# Designing a minibinder for a mycobacterial DUF222 protein

The target is a DUF222 domain-containing protein from Mycobacterium, possibly represented here by just one domain. Its binding site is mostly helical, with adjoining loops, and mixes nonpolar and charged side chains.

Target sequence: LAESRAARAVWQALPGEPLPPRYAATAAAQRDGRIGASHVAVIRRFFDQLPCWVDAPTRDAAEADLARWAGEHRPESLRKVADRIACYLNPDGVFHDEDRLRHRGLTLGAQQPDGMSQLRGWLTPEARATIEAVLAKLAAAGMCNPDDPAPVVDGQPGQEAIQRDSRSAAQRNHDGLN

Starting binder, 69 residues: MTKKEFKAEVEEYAEDMMKKFKKNGSDPEFVESIVESFAEDVDDDDDPEEYEFIFHIFKLLINSFLKKQ

Co-folded model of the target and the binder:
Amino acid sequence: LAESRAARAVWQALPGEPLPPRYAATAAAQRDGRIGASHVAVIRRFFDQLPCWVDAPTRDAAEADLARWAGEHRPESLRKVADRIACYLNPDGVFHDEDRLRHRGLTLGAQQPDGMSQLRGWLTPEARATIEAVLAKLAAAGMCNPDDPAPVVDGQPGQEAIQRDSRSAAQRNHDGLN
Amino acid sequence: MTKKEFKAEVEEYAEDMMKKFKKNGSDPEFVESIVESFAEDVDDDDDPEEYEFIFHIFKLLINSFLKKQ
Repeated sequence: LAESRAARAVWQALPGEPLPPRYAATAAAQRDGRIGASHVAVIRRFFDQLPCWVDAPTRDAAEADLARWAGEHRPESLRKVADRIACYLNPDGVFHDEDRLRHRGLTLGAQQPDGMSQLRGWLTPEARATIEAVLAKLAAAGMCNPDDPAPVVDGQPGQEAIQRDSRSAAQRNHDGLN
Repeated sequence: MTKKEFKAEVEEYAEDMMKKFKKNGSDPEFVESIVESFAEDVDDDDDPEEYEFIFHIFKLLINSFLKKQ
């Protein structure tokens, strides 16, 4: 089950994009029971942080070597090694800034037959802070609730509106940005 | 291998790569800074398997960086 879930995550791409082959060695190691979900998470994080100048054959070779190492060591040891490598590759944050800019993005998925669309992506720290400020106000309990006869969009909601709010946090986030 | 032998191997690799960067017309400071700083940071409590593996990965990544240059 853990192998299947992690392998699915490694293979899956955003809707509408070709599914690229990657993390094949990691998936094989997990399928064979040589590594666990914690190892897989460390390997994925390492490659998400890897500078953009590392070409695909080198990424594949390094991934195979990390997967082999992971099969012989605990997740904590793998994390120590991976973090140490990453630290030396980007000591001043210059490559990290370039990778951060490259990584940022939002994708609005294809509209489904029921009219719903998936939103996925990665935010810079600056964009995250902006969203957090908006959600702190507008996604708070009792705010922007479409189930209310008069949704509170400004000021403070009354106690009854707060207690009446049965939405999940994710639903409140959606409604606050709506 | 011993810590002293490992550091000597790392320094030899760094010299070889810096020569390759110079032949490409590229600045070797990147390789020197990363590889030699790593060798200096290896201490007596580090597991040889770990720092030898880290160095192996560095060699793959630095060769990729050289091709980019």

The binder's third helix lies across the site, from target Trp69 and Lys80 at one end to target Trp53 and Asp55 at the other. Its second helix meets target Tyr88 and Trp53.

Every structure and every effect on binding described here comes from computation rather than experiment. Each trial makes replacements in the current lead, the best binder so far, and is compared with it.

## Trial 1: Glu50→Phe + Phe53→Ile + Ile54→Trp

Problem: What follows from rearranging the aromatic side chains early in the third helix?

Solution: The combination is predicted to be severely damaging. In the current lead, binder Glu50 forms a salt bridge with target Lys80, while binder Phe53 and Ile54 both pack against target Val81. The variant cannot be placed reliably, so disruption of this cluster is only an inference.

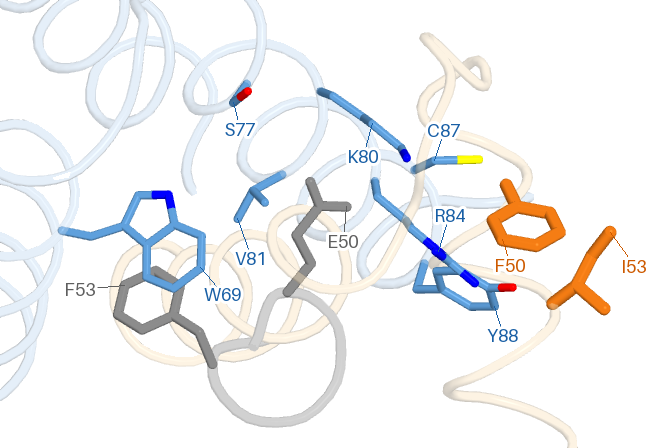
Glu50→Phe and Phe53→Ile are overlaid on the earlier pose, with old side chains gray, new ones orange, and target residues, including Trp69, Lys80 and Val81, blue. Only one of the repeated predictions is pictured each time, with dashes for its possible hydrogen bonds; the text follows the consensus of the predictions, so the two can differ.

## Trial 2: Phe38→Leu + Phe65→Lys

Problem: How does the binder fare when its second and third helices each give up a ring?

Solution: The pair is predicted to be harmless, though without benefit, and is not kept. Binder Leu38 still touches target Tyr88, and binder Lys65 still lies against target Trp53. Neither contact seems to need a ring, and lysine's hydrocarbon stem can pack against tryptophan.

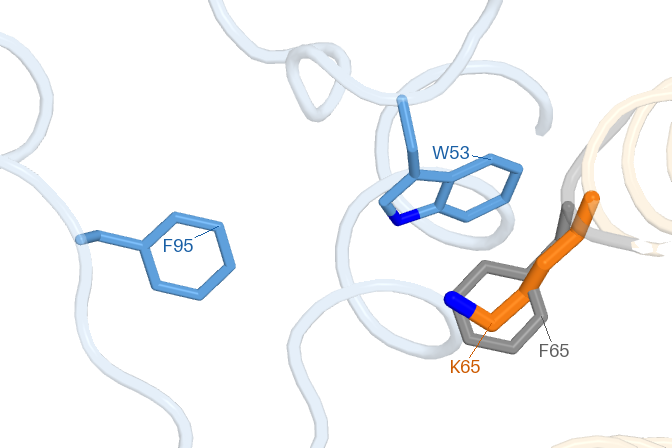
Phe65→Lys appears with target Trp53 and Phe95.

## Trial 3: Phe53→Leu + Phe58→Trp + Leu61→Ser

Problem: Two third-helix side chains shrink while one between them grows. What results?

Solution: The set is predicted to be harmful. Binder Leu53 misses target Leu66, which phenylalanine reaches, and binder Trp58 trades target Ile85 and Tyr88 for Leu89. Binder Ser61 meets target Trp53 instead of Val54. Poorer nonpolar packing is a plausible shared cause.

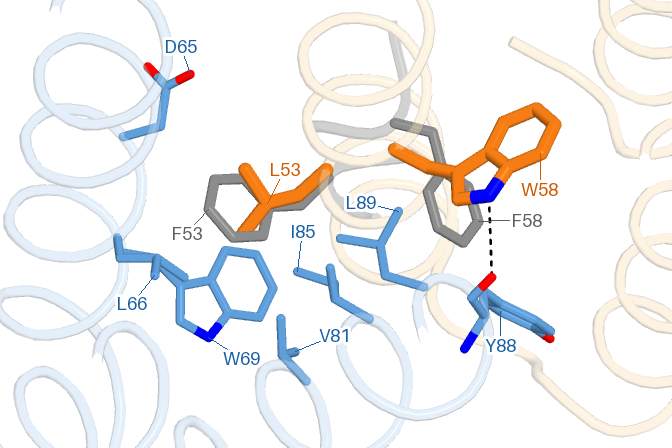
Phe53→Leu and Phe58→Trp are shown with target Leu66, Trp69, Ile85, Tyr88 and Leu89.

## Trial 4: Ile34→Val + Phe65→Lys

Problem: What happens when lysine at 65 accompanies a shorter side chain in the second helix?

Solution: These replacements are predicted to be tolerated, with too little change to displace the current lead. Binder Ile34 only grazes target Tyr88 and Leu89, whereas valine rests against that tyrosine. Binder Lys65 again preserves the contact with target Trp53.

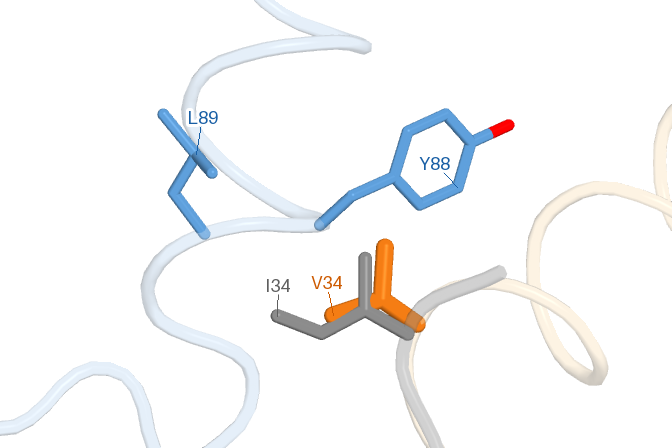
Ile34→Val sits beside target Tyr88 and Leu89.

## Trial 5: Phe30→Leu + Asp46→Asn + His56→Phe

Problem: The second helix loses a ring, a loop loses a charge, and a third-helix histidine becomes phenylalanine. What is the effect?

Solution: Together they are predicted to be very harmful. Beforehand, binder Phe30 touches target Trp53, binder Asp46 has no lasting partner, and binder His56 hydrogen-bonds to target Asp65. Phenylalanine cannot make that bond, which may matter, but no trustworthy pose emerges to show the new contacts.

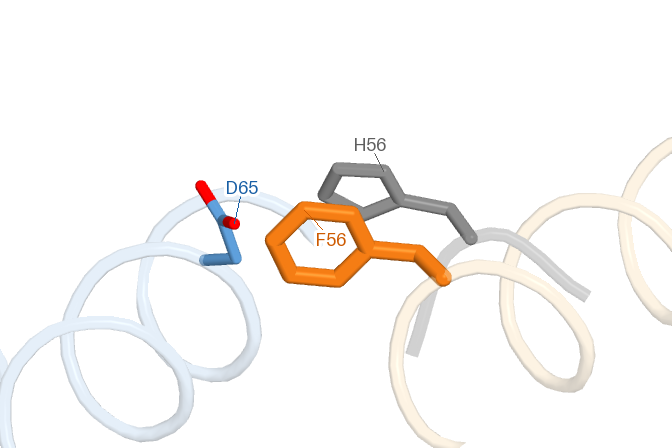
His56→Phe is drawn with target Asp65.

## Trial 6: Ile54→Leu + Leu60→Ile + Leu61→Ala

Problem: Three third-helix positions change shape but stay nonpolar. How does the design respond?

Solution: The change is predicted to be highly damaging. Originally, binder Ile54 contacts target Val81, Arg84 and Ile85, binder Leu60 covers target Ala61 and Ala62, and binder Leu61 meets target Val54 and Leu89. The variant's placement is uncertain, but the outcome suggests that nonpolar character alone is insufficient.

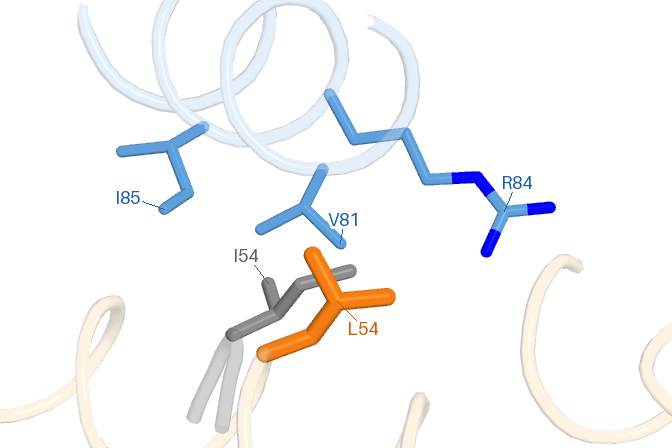
Ile54→Leu appears among target Val81, Arg84 and Ile85.

## Trial 7: Asp46→Pro + Glu50→Ile

Problem: What comes of exchanging two acids for a loop proline and a helical isoleucine?

Solution: This pair is predicted to be severely harmful. Position 46 still has no stable partner, while binder Ile50 retains target Trp69 and Val81 but loses the salt bridge to Lys80. The binder shifts, and its Phe30, Ser37 and Glu49 lose contacts. Proline's rigidity or isoleucine's branching could be responsible.

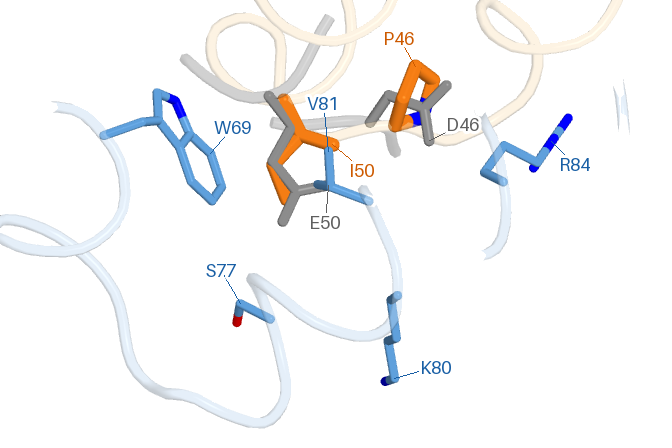
Glu50→Ile and Asp46→Pro are shown with target Trp69, Lys80, Val81 and Arg84.

## Trial 8: Ser37→Trp + Glu49→Trp + Phe65→Tyr

Problem: How do two tryptophans and a tyrosine, spread over both contacting helices, affect the design?

Solution: They are predicted to be damaging as a group. Positions 37 and 65 keep their partners, target Tyr88 and Trp53. Binder Trp49 retains the hydrogen bond to target His73 and reaches target Ser77 and Val81, but positions 49 and 50 both leave target Trp69. These mixed changes offer no clear explanation.

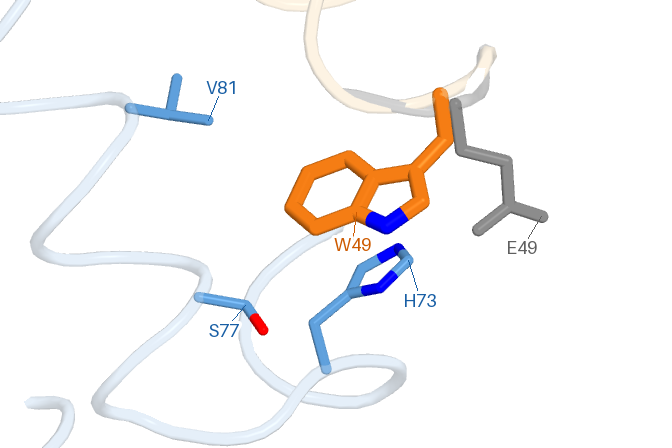
Glu49→Trp appears with target His73, Ser77 and Val81, the old binder overlaid on the new pose.

## Trial 9: Leu60→Gln + Leu61→Gln

Problem: What happens when neighboring third-helix leucines become polar?

Solution: The exchange is predicted to be very damaging. Binder Gln60 leaves target Ala61 and Ala62 to hydrogen-bond with Asp65, and binder Gln61 keeps target Leu89 but loses Val54. Binder Phe58 also separates from target Ile85 and Tyr88. The new bond apparently cannot repay the lost packing.

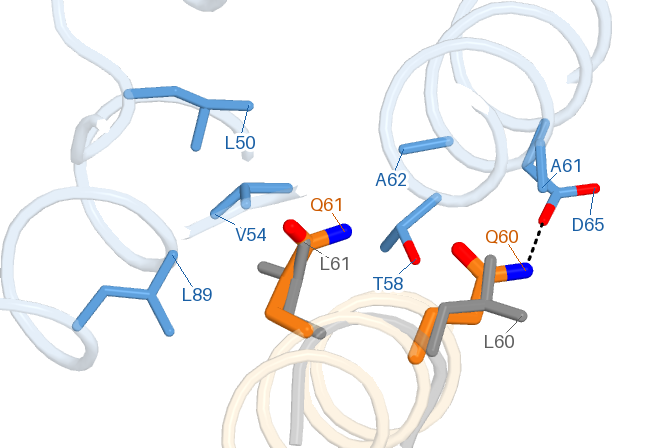
Leu60→Gln and Leu61→Gln are drawn with target Val54, Ala61, Ala62, Asp65 and Leu89.

## Trial 10: Ile34→Leu + Phe53→Asn

Problem: An isomer enters the second helix and a small amide enters the third. What follows?

Solution: The pair is predicted to be highly harmful. Binder Ile34 is marginal to the original interface, whereas binder Phe53 nestles among target Asp65, Leu66, Trp69 and Val81. Asparagine probably fills that largely nonpolar space poorly, although there is no dependable model of the new complex.

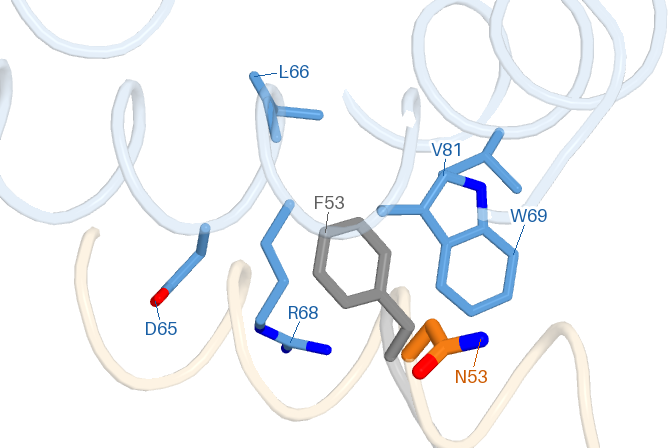
Phe53→Asn is overlaid on the earlier pose near target Asp65, Leu66, Trp69 and Val81.

## Trial 11: Phe65→Lys + Lys67→Arg

Problem: How does lysine at 65 fare alongside an arginine near the end of the third helix?

Solution: This combination is predicted to be helpful, and it becomes the current lead. Binder Lys65 maintains packing against target Trp53. Binder Arg67 keeps the salt bridge to target Asp55 and adds a hydrogen bond to target Thr58. Arginine's branched head can serve both partners, which may explain the gain, though it is never tested alone.

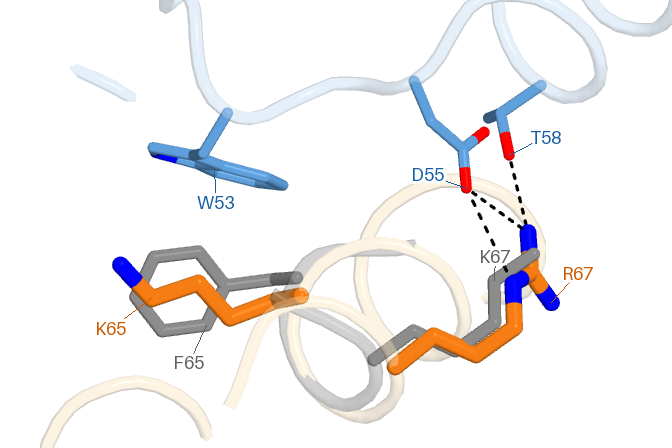
Lys67→Arg and Phe65→Lys appear with target Trp53, Asp55 and Thr58, the old binder overlaid on the new pose.

## Trial 12: Phe38→Arg + Leu61→Tyr

Problem: What do a new charge in the second helix and a new ring in the third bring?

Solution: Jointly they are predicted to be severely damaging. In the current lead, binder Phe38 contacts target Tyr88, and binder Leu61 contacts target Val54 and Leu89. Charge or crowding may disturb this nonpolar region, but the variant finds no convincing placement.

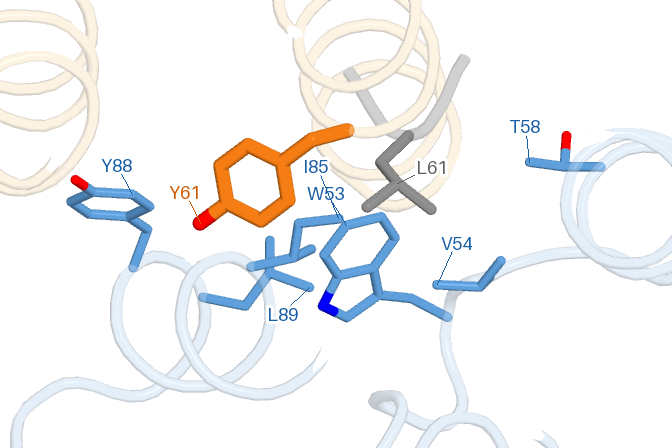
Leu61→Tyr is overlaid on the earlier pose near target Trp53, Val54 and Leu89.

## Trial 13: Ser37→Asn + Glu50→Met + Ile57→Leu

Problem: What is the effect of a second-helix amide with methionine and leucine in the third helix?

Solution: The set is predicted to be harmful. Binder Asn37 stays against target Tyr88. Binder Met50 gains target Trp69 but forfeits the current lead's salt bridges to target Lys80 and Arg84. Binder Leu57 adds target Leu66, while its neighbors His56 and Phe58 lose packing against target Asp65 and Ile85, respectively. The middle of the helix may fit less well.

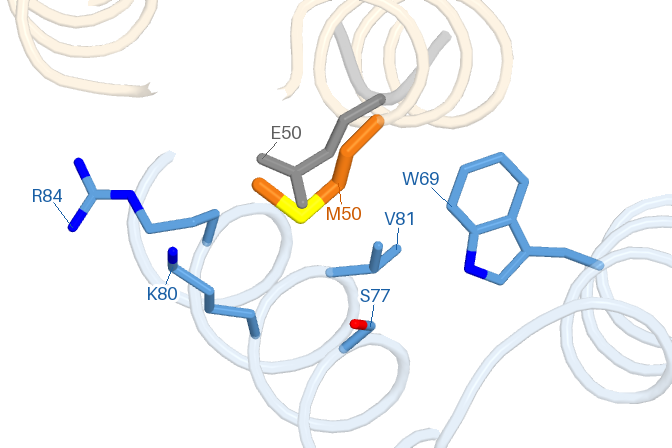
Glu50→Met is shown with target Trp69, Lys80, Val81 and Arg84.

## Trial 14: Glu50→Phe + Ser64→Gln

Problem: How does the design respond to larger side chains toward both ends of the third helix?

Solution: The enlargement is predicted to be very harmful. Binder Glu50 normally pairs with target Lys80 and Arg84, and binder Ser64 hydrogen-bonds to both backbone and side chain of target Asp55. A rigid ring or a longer amide may not fit, though the variant's contacts remain unresolved.

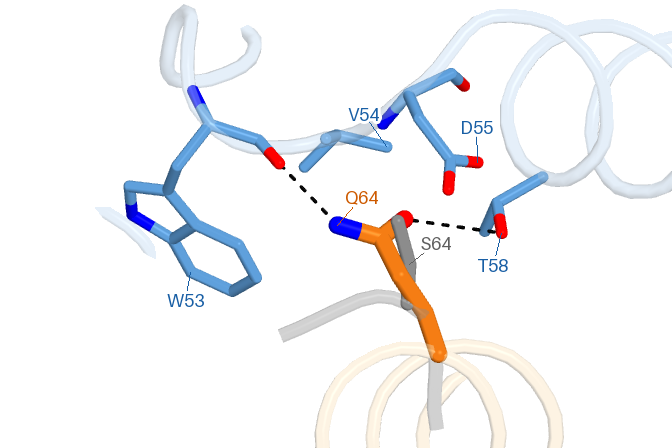
Ser64→Gln appears beside target Trp53, Val54, Asp55 and Thr58.

## Trial 15: Ser37→Asn + Glu50→Met + Phe58→Leu

Problem: The asparagine and methionine return, now with leucine at 58. What results?

Solution: This set is predicted to be advantageous and is carried forward. Binder Asn37 keeps target Tyr88, and binder Met50 packs against target Lys80 and Val81 without salt bridges. Binder Leu58 retains target Tyr88, although it and binder Ile54 release target Ile85.

Elsewhere, binder Ile34 reaches target Tyr88, binder Asp41 forms a salt bridge with target Arg84, and binder Leu61 gains target Leu50. Only positions 57 and 58 differ from trial 13, suggesting that isoleucine followed by leucine lets the helices settle better.

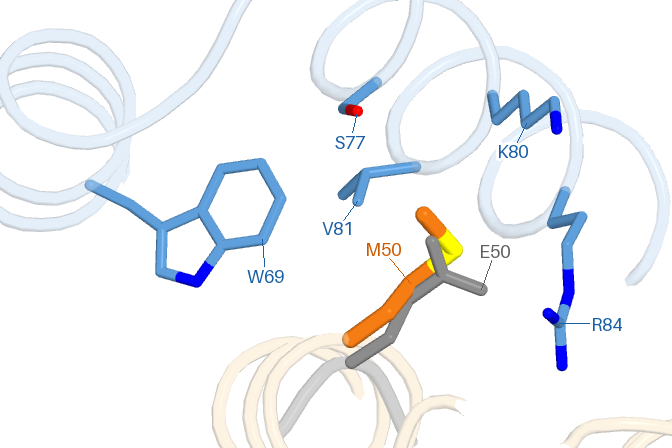
Glu50→Met is drawn among target Trp69, Lys80, Val81 and Arg84.

## Trial 16: Asp45→Gln + Leu60→Lys + Leu61→Ile

Problem: What happens when a loop acid is neutralized and both adjacent leucines at 60 and 61 change?

Solution: The combination is predicted to be damaging. Binder Gln45 loses aspartate's salt bridge to target Arg84, while binder Lys60 gains one to target Asp65 but leaves Ala62. Binder Ile61 exchanges target Leu50 and Val54 for Trp53. The new charge pair seems insufficient compensation.

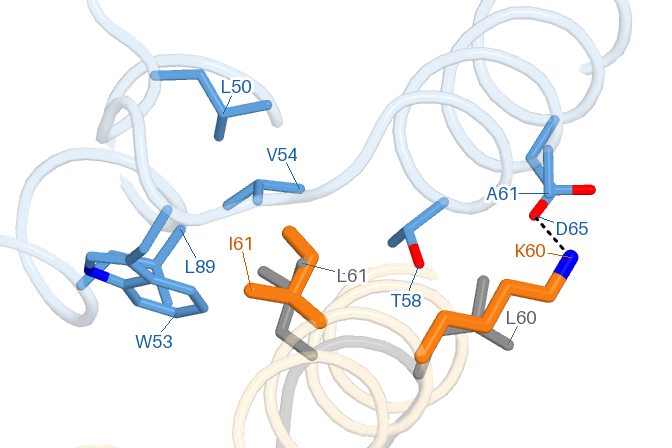
Leu60→Lys and Leu61→Ile appear with target Leu50, Trp53, Val54, Ala61 and Asp65.

## Trial 17: Glu49→Trp + Leu61→Ala

Problem: How does adding bulk early in the third helix balance against removing it further along?

Solution: On balance, the trade is predicted to be harmful. Binder Trp49 replaces a hydrogen bond to target His73 with packing against target Trp69, His73, Ser77 and Val81. Binder Ala61 touches target Trp53 and Leu89 but no longer Leu50 or Val54, perhaps leaving that pocket underfilled.

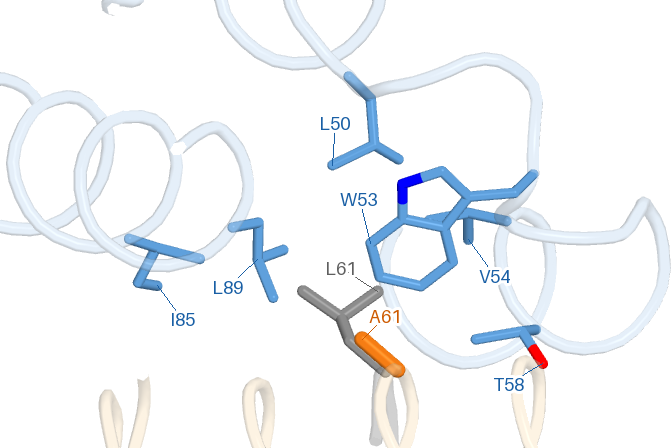
Leu61→Ala is shown with target Leu50, Trp53, Val54 and Leu89.

## Trial 18: Val42→Pro + Leu61→Met

Problem: What comes of proline in the second helix and a flexible methionine in the third?

Solution: The pair is predicted to be damaging. Binder Met61 keeps leucine's partners and adds target Phe46, Trp53 and Thr58. Binder Pro42 loses valine's faint contact with target Arg84, and that arginine's salt bridges move from binder Asp41 and Asp45 to binder Asp46. Proline may distort the helix, but its effect cannot be separated from methionine's.

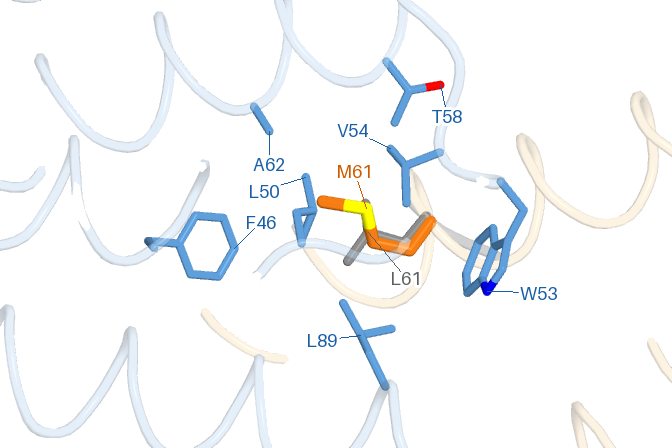
Leu61→Met sits among target Phe46, Leu50, Trp53, Val54 and Leu89.

## The resulting design

The best design comes from trial 15 and carries Ser37→Asn + Glu50→Met + Phe58→Leu + Phe65→Lys + Lys67→Arg. Relative to the start, this set is predicted to be strongly advantageous, with a confidently modelled interface.

Final binder: MTKKEFKAEVEEYAEDMMKKFKKNGSDPEFVESIVENFAEDVDDDDDPEMYEFIFHILKLLINSKLRKQ

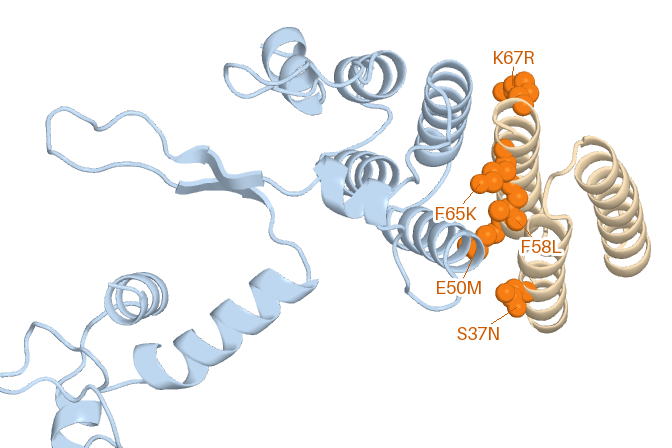
The whole final complex shows the target in pale blue and the binder in pale orange, with side chains that differ from the start as orange spheres.

## What this target wants from a binder

The predictions favor a closely fitted nonpolar face on the third helix. Binder Phe53 supplies a ring for target Leu66, Trp69 and Val81, while binder Ile54, Ile57 and Leu60 cover the adjoining helical surface. Binder Leu61 meets target Leu50, Val54 and Leu89, and every variant that replaces it fares worse, though always alongside other replacements. Binder positions 34, 37, 38, 41 and 58 surround target Tyr88, and leucine can serve at 38 or 58.

Around this face, the favored design matches polar partners: binder His56 with target Asp65, binder Glu49 with target His73, binder Asp41 and Asp45 with target Arg84, and binder Ser64 and Arg67 with target Asp55 and Thr58. Binder position 50 accommodates flexible glutamate or methionine, and 65 accepts lysine.

The predictions disfavor combinations that put polar side chains at binder positions 53, 60 or 61, phenylalanine or isoleucine at 50, tryptophan at 49, or proline at 42 or 46. Extra contacts at one position do not ensure better predicted binding, so each replacement is best judged across the whole interface.